The target is a carrier domain-containing protein from Actinomycetes.

Target sequence: MRDITGVYGMNGAEQTAADVSGRLLDVLTEHLRGVPADVDWDTVALADLGLDSMAAIELVITIEDTFGVQFRDELLVRETFATFASLESAVREMARPQ

Starting nanobody, numbered sequentially along the chain: QVQLQESGGGLVQAGGSLRLSCAASGNLKRPFELGWYRQAPGKEREFVAGIDFIATTTYADSVKGRFTISRDNAKNTVYLQMNSLKPEDTAVYYCAVTLLISGSTIVFQTYWGQGTQVTVSS

In silico complex, binder last:
Amino acid sequence: MRDITGVYGMNGAEQTAADVSGRLLDVLTEHLRGVPADVDWDTVALADLGLDSMAAIELVITIEDTFGVQFRDELLVRETFATFASLESAVREMARPQ
Amino acid sequence: QVQLQESGGGLVQAGGSLRLSCAASGNLKRPFELGWYRQAPGKEREFVAGIDFIATTTYADSVKGRFTISRDNAKNTVYLQMNSLKPEDTAVYYCAVTLLISGSTIVFQTYWGQGTQVTVSS
Repeated sequence: MRDITGVYGMNGAEQTAADVSGRLLDVLTEHLRGVPADVDWDTVALADLGLDSMAAIELVITIEDTFGVQFRDELLVRETFATFASLESAVREMARPQ
Repeated sequence: QVQLQESGGGLVQAGGSLRLSCAASGNLKRPFELGWYRQAPGKEREFVAGIDFIATTTYADSVKGRFTISRDNAKNTVYLQMNSLKPEDTAVYYCAVTLLISGSTIVFQTYWGQGTQVTVSS
């Protein structure tokens, strides 16, 4: 049965923390090749999981579509794409109302 | 809108070194890659070196081990350190910036500098 919350149109705001992490992990796993099942997302460098230049730009596009955000220019840097934590922080920052 | 200013070219003897700089200004939204190309008289323009937004560097085979690309994000400046120069390196060197201009498909736009002459005497 589909979600029947009945509260009449959930927006995504109330699920922000858990929803961002889980959804971002799904996006990363889809775009990175051969992610080990036991990977330690707290420590791994995304480059060690196969993140190259084209994968990074595809992630930018997919993240923008998935989260309804636009990457700010200052976030299009190596440090943003270094780890899951840095990428998650950027997504959360971009999802804030301006 | 995007403006690129090269500097550092000149005349140098074979075996010498030069450092090229390229300052980028204007509307630099979503920069994907900054790089260097060169064109010798009577030849097609060829790729020399590039550095992308996640700092991955790429070099043409003819310059590997002799040239080093780097950038300073705070100044929107890219550098090309050219060592062990050969007469074959003589060319006009062009700075290029490639921007992701986006849409539902990946679309790039490349902007070019006016070039700086590098001449390596034998």

All structures and changes in binding described here are computed predictions, and none is confirmed by measurement.

## Round 1: I54L + T105Y

The binder's I54, in CDR2, rests against target D52, S53, A56, R78 and F81, while T105 in CDR3 has no consistent partner. The variant is predicted to engage the target more strongly than the starting nanobody and becomes the parent sequence.

L54 keeps only target S53 and F81, and Y105 makes no lasting contact. Binder F53 and F108, however, now reach target S53 and M54 respectively, so the benefit may be indirect.

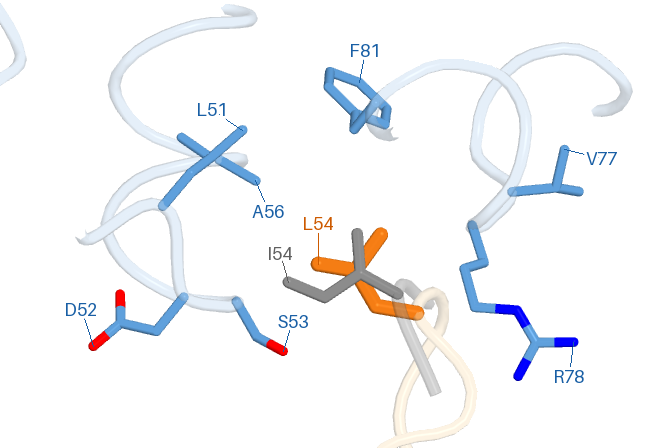
I54L, with the old side chain in gray, the new one in orange, and target residues including S53, R78 and F81 in blue. The close-ups each come from a single predicted structure, whose polar contacts are dashed; the text counts only contacts that most of the models share.

## Round 2: L54V + A55L + L100G

Binder L54 lies against target S53 and F81, A55 grazes target R78, and L100 in CDR3 meets target I57. This variant is expected to bind far less avidly than the parent sequence and is dropped.

No reliable pose emerges. Shortening two leucines may remove useful nonpolar surface, although added bulk at 55 could also matter.

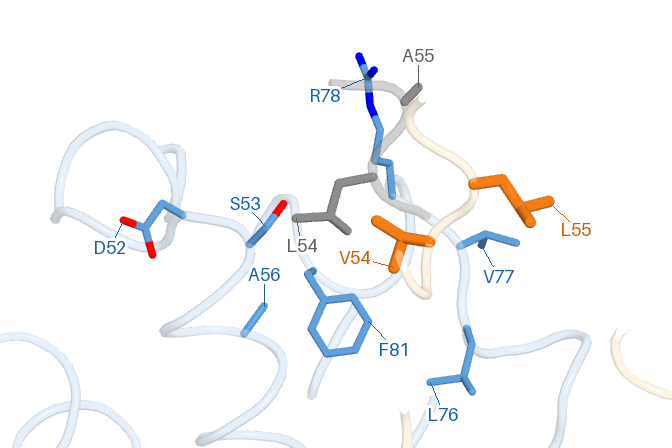
L54V + A55L near target S53, R78 and F81.

## Round 3: L54A + F108N

L54 again starts beside target S53 and F81, and F108 in CDR3 leans on target M54. Predicted binding falls sharply, so the parent sequence stays.

The variant cannot be placed with confidence. Alanine is short and asparagine is polar, so two hydrophobic contacts plausibly weaken at once.

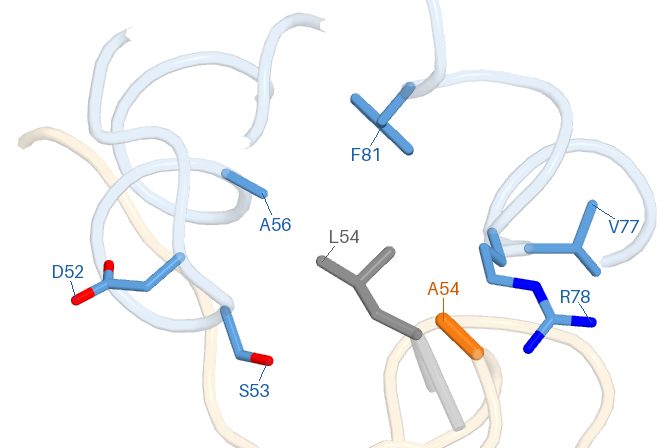
L54A laid onto the parent's pose, near target S53, A56 and F81.

## Round 4: R30Y + S102L

R30 in CDR1 forms a salt bridge with target E64, makes a backbone hydrogen bond to target D73 and touches target L76. S102 in CDR3 brushes target I61. The modelled complex is much looser than the parent's, and neither substitution is kept.

In a shifted pose, Y30 hydrogen-bonds to target E64 and lies along V60, I61 and L76, while binder L102 only skims target E58. A neutral tyrosine may be a poor replacement for arginine's charge pairing.

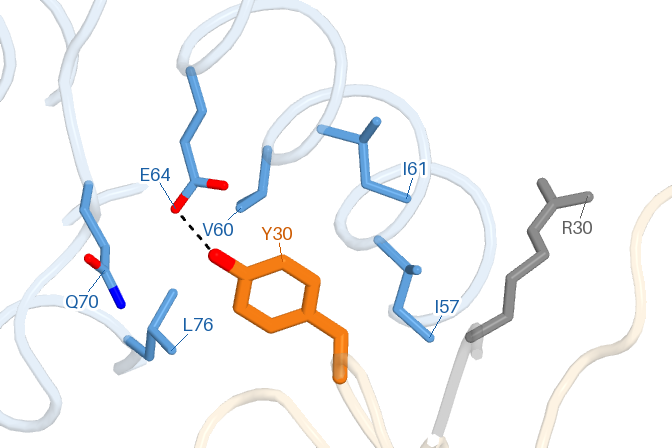
R30Y near target V60, I61, E64 and L76, with the old binder laid onto the new pose.

## Round 5: K29S + F32L + F108L

In CDR1, K29 just reaches target D73 and F32 covers target S53 and I57. Binder F108 sits on target M54. Together the substitutions improve predicted affinity, giving a new parent sequence.

The binder adopts a different pose: S29 hydrogen-bonds to target D73, L32 meets target I57 and L76, and L108 moves to target I61. Smaller side chains may let the loops settle against this hydrophobic helix face, but no single substitution can be credited.

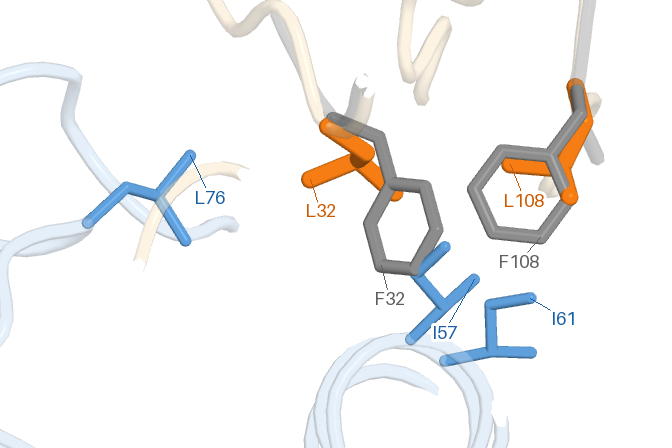
F32L + F108L near target I57, I61 and L76, with the old binder laid onto the new pose.

## Round 6: L28P + S102P + I106P

L28 in CDR1 has no stable contact. In CDR3, S102 now hydrogen-bonds to target E64 and Q70, and I106 lies against target I61, E64 and D65. Per the model, the three prolines probably lower affinity, and they are discarded.

The pose shifts, with P102 only grazing target Q70 and P106 holding no steady contact. Proline lacks both serine's hydroxyl and a backbone NH, and its ring may also restrict the loop's shape.

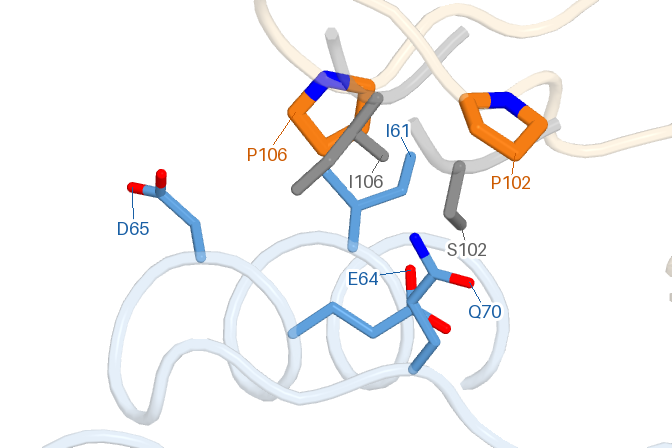
S102P + I106P near target I61, E64, D65 and Q70.

## Round 7: E33M + A55G

E33 in CDR1 lightly touches target S53 and I57, as A55 does target R78. The variant is predicted to engage the target more strongly than the parent sequence and replaces it.

M33 rests on target M1, binder V107 gains contact with target V7, and G55 still just reaches target R78. Methionine may help by sparing the cost of partly burying a charge, though glycine's flexibility could contribute.

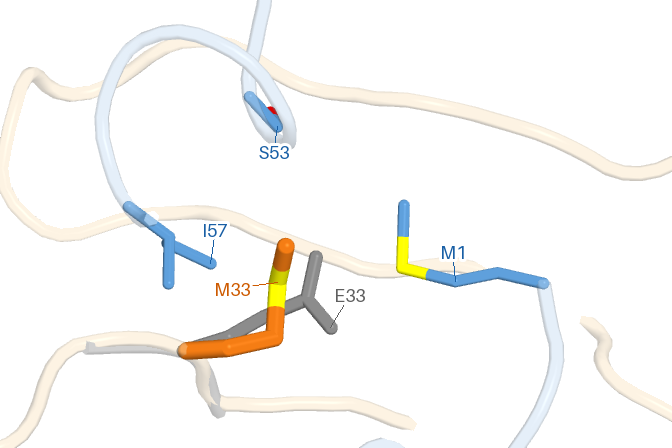
E33M near target M1, S53 and I57, with the old binder laid onto the new pose.

## Round 8: F53W + L100I

F53 in CDR2 nestles among target A56, I57, V60, L76 and F81, while L100 skims target V60 and E64. The variant is expected to bind far less avidly than the parent sequence, which is retained.

There is no dependable pose to inspect. Tryptophan may be too large for this hydrophobic patch, but the altered branching at 100 cannot be excluded.

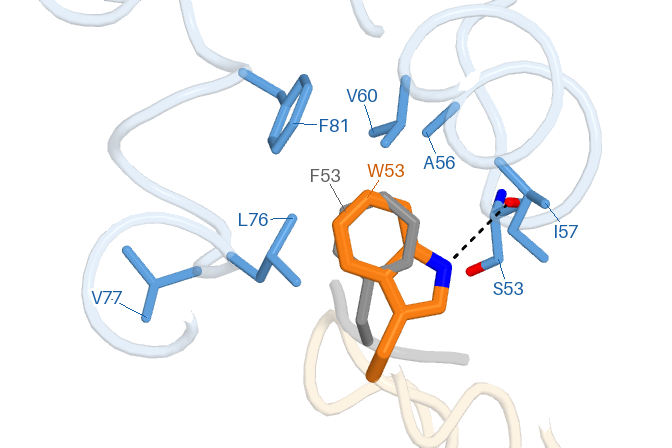
F53W among target A56, I57, V60, L76 and F81.

## Round 9: L54Y + T110S

L54 now contacts target L51, A56, V77 and F81, with a backbone hydrogen bond to R78. T110 in CDR3 hydrogen-bonds to target D3 and T5. Computed binding is greatly reduced, and the pair is set aside.

The binder's placement is uncertain. Serine preserves the hydroxyl at 110, so crowding by tyrosine at 54 is the more obvious suspect, though it is not tested alone.

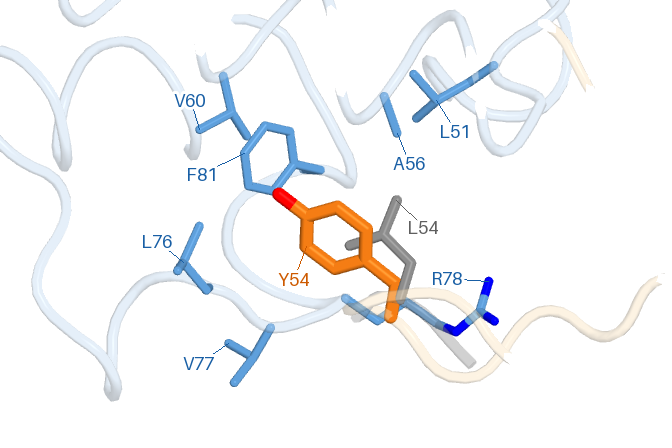
L54Y laid onto the parent's pose, near target L51, A56, V77 and F81.

## Round 10: S102D + L108I

S102 hydrogen-bonds to target E64 and Q70. L108 touches target I4, Y8 and I61 and pairs its backbone with target G6. The modelled complex is looser, so the parent sequence stands.

As the pose shifts, D102 keeps only a faint contact with target Q70, and I108 retains only target I61. Aspartate may be repelled by target E64, and isoleucine's branch near the backbone may fit poorly beside the target's strand.

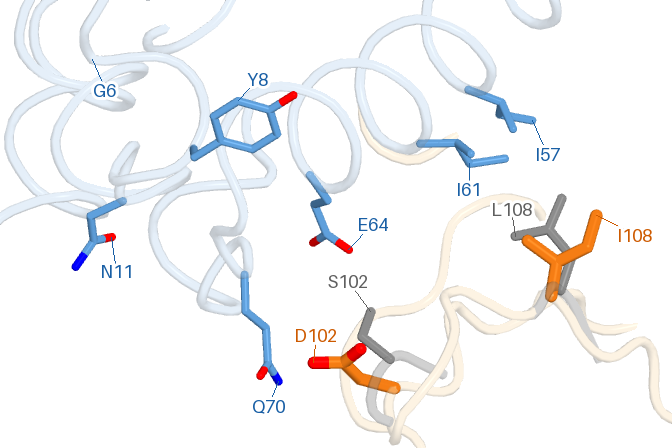
S102D + L108I near target G6, Y8, I61, E64 and Q70.

## Round 11: R30L + Y105F

R30 holds its salt bridge to target E64 and contacts D73 and L76, while binder Y105 now lies on target V7 and M10. The pair greatly weakens predicted affinity and is not carried forward.

No convincing pose is found. Leucine cannot form a salt bridge, which fits the reading of round 4, but losing the tyrosine hydroxyl may also count.

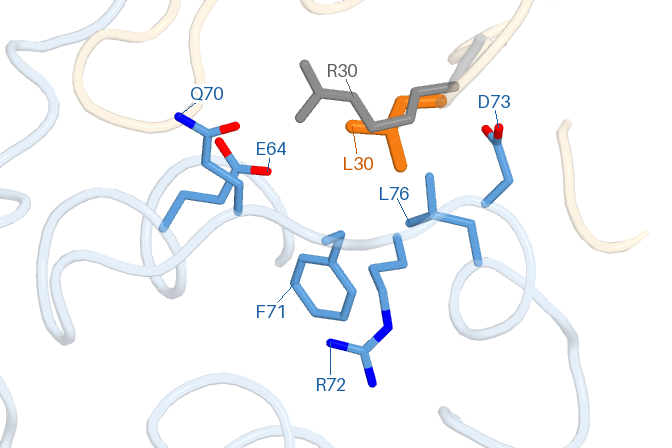
R30L laid onto the parent's pose, near target E64, D73 and L76.

## Round 12: G55V + I106V + V107G

G55 brushes target R78, and V107 touches target V7. I106 pairs its backbone with target Y8 and G9 and contacts G9, N11, I61, E64 and D65. Per the model, affinity probably stays about the same, and the parent sequence is kept.

V55 remains peripheral, V106 keeps target I61, E64 and D65, and G107 loses its partner. Closer packing by binder L100 on target V60 and E64, and by L108 on target I57, may offset the lost strand contacts.

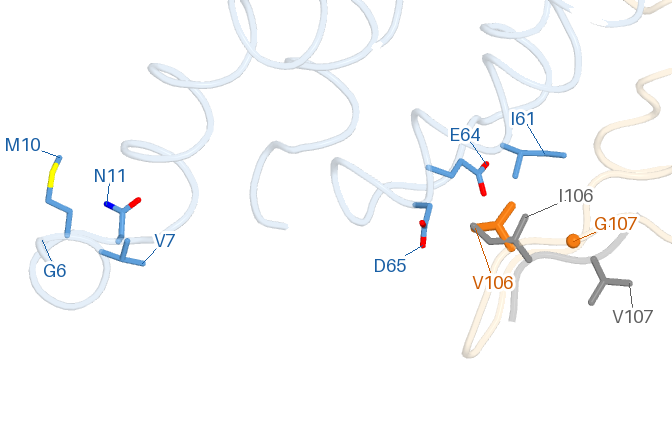
I106V + V107G near target V7, N11, I61, E64 and D65.

## Round 13: D52G + I106R

The binder's D52, in CDR2, hydrogen-bonds to target S53, while I106 spans the target's Y8–G9 strand segment and the helix around I61. Predicted binding drops steeply, leaving the parent sequence in place.

R106 gains a salt bridge to target E64 but loses the strand contacts in a shifted pose. G52 hardly reaches target S53, and binder S102 loses its bond to target E64. One new charge pair apparently cannot repay these losses.

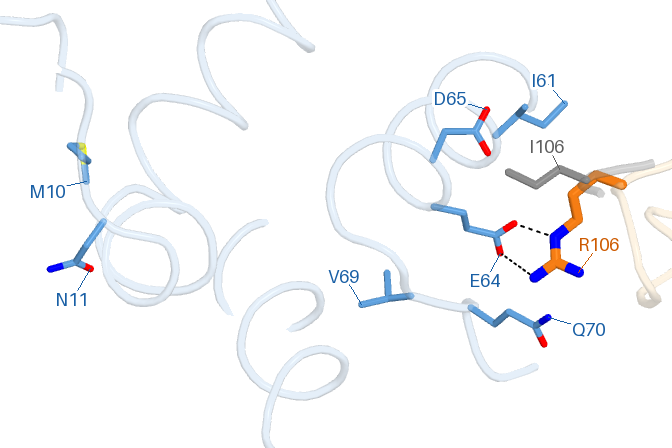
I106R near target N11, I61, E64 and Q70.

## Round 14: M33Y + T56H

M33 sits against target M1, and T56 in CDR2 grazes target S53. The modelled complex is about as tight as the parent's, so the substitutions are not adopted.

Y33 contacts target I57 instead, and H56 meets target D52. These gains may balance the contacts lost between CDR3 and target I4, V7 and N11.

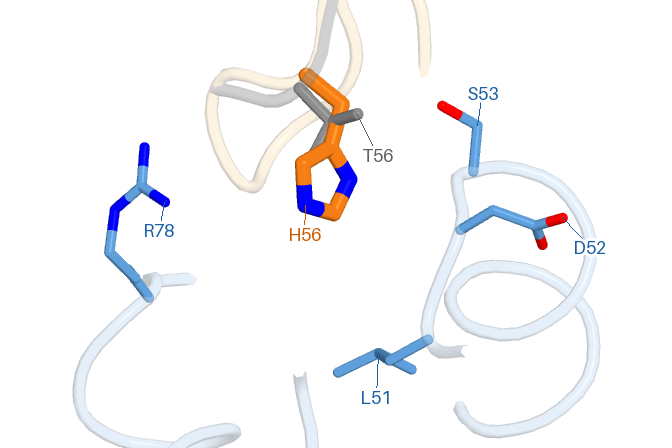
T56H near target L51, D52, S53 and R78.

## Round 15: F53L + L54R

Binder F53 and L54 together cover target L51, A56, I57, V60, L76, V77 and F81. The substitutions severely weaken predicted affinity and are rejected.

Without a trustworthy pose, the reason is conjecture. Leucine offers less surface than phenylalanine, and arginine would bring a positive charge into a nonpolar patch beside target R78.

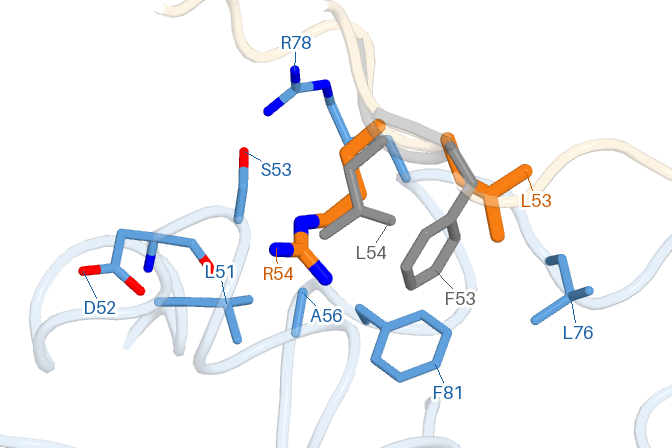
F53L + L54R laid onto the parent's pose, near target A56, L76, R78 and F81.

## Round 16: L32T + D52W

L32 bridges target I57 and L76, and binder D52 hydrogen-bonds to target S53. The variant is expected to bind much less avidly, and the parent sequence is unchanged.

T32 keeps only target I57, while W52 spreads over target S53, M54 and I57 without the hydrogen bond. The pose shifts, separating binder F53 from target V60 and L54 from target L51. The bulky ring may pry CDR2 out of position.

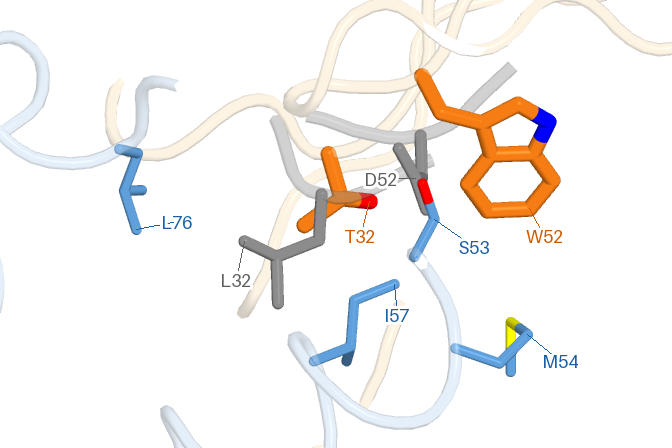
L32T + D52W near target S53, M54, I57 and L76.

## Round 17: R30F + Y105F + Q109M

R30 pairs with target E64, Y105 rests on target V7 and M10, and Q109 in CDR3 skims target T5. Per the model, affinity probably falls far below the parent's, and the variant is dropped.

Its pose is unresolved. The missing salt bridge is again a plausible cause, although Y105F is shared with round 11 and could contribute to both results.

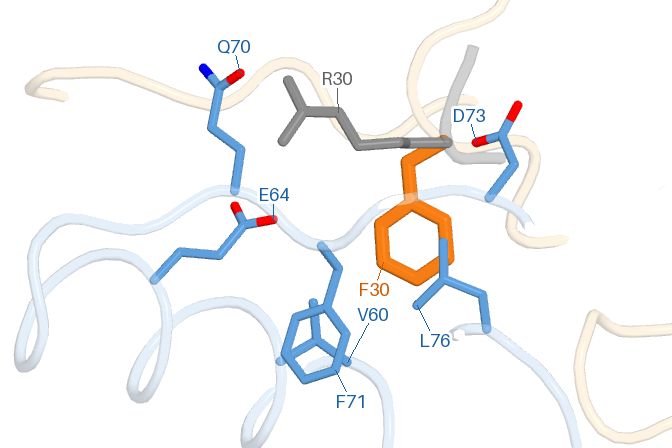
R30F near target E64, D73 and L76.

## What the target wants from a binder

The best design comes from round 7 and carries K29S + F32L + E33M + I54L + A55G + T105Y + F108L. It has a confidently modelled interface and is predicted to bind far better than the starting nanobody.

Final sequence: QVQLQESGGGLVQAGGSLRLSCAASGNLSRPLMLGWYRQAPGKEREFVAGIDFLGTTTYADSVKGRFTISRDNAKNTVYLQMNSLKPEDTAVYYCAVTLLISGSYIVLQTYWGQGTQVTVSS

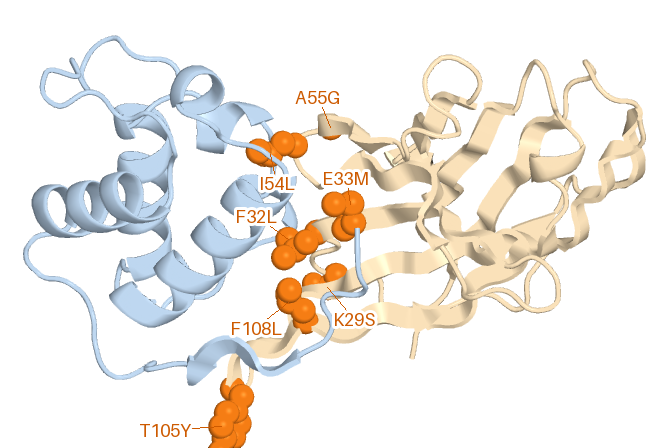
The final complex, with the target in pale blue, the binder in pale orange and side chains that differ from the start as orange spheres.

Because substitutions always come in groups here, preferences at single positions are inferences. The predictions favor a hydrophobic center of binder F53 with leucines at 32, 54 and 108, covering target A56, I57, V60, I61, L76 and F81. Around it they favor specific polar partners: R30 and S102 for target E64, S29 for target D73, and D52 for target S53.

They also favor a CDR3 that runs along the target's N-terminal strand, with backbone pairing from S104, I106 and L108, packing from Y105 and hydrogen bonds from T110. Binder M33 and framework residues Y37 and F47 meet target M1.

Binder positions 33, 55, 56 and 107 appear more forgiving, and 106 accepts valine. The predictions argue against removing the charge at 30, resizing F53, making 54 smaller, aromatic or charged, and replacing the binder's D52 with glycine or tryptophan. They likewise disfavor proline or aspartate at 102, and proline or arginine at 106.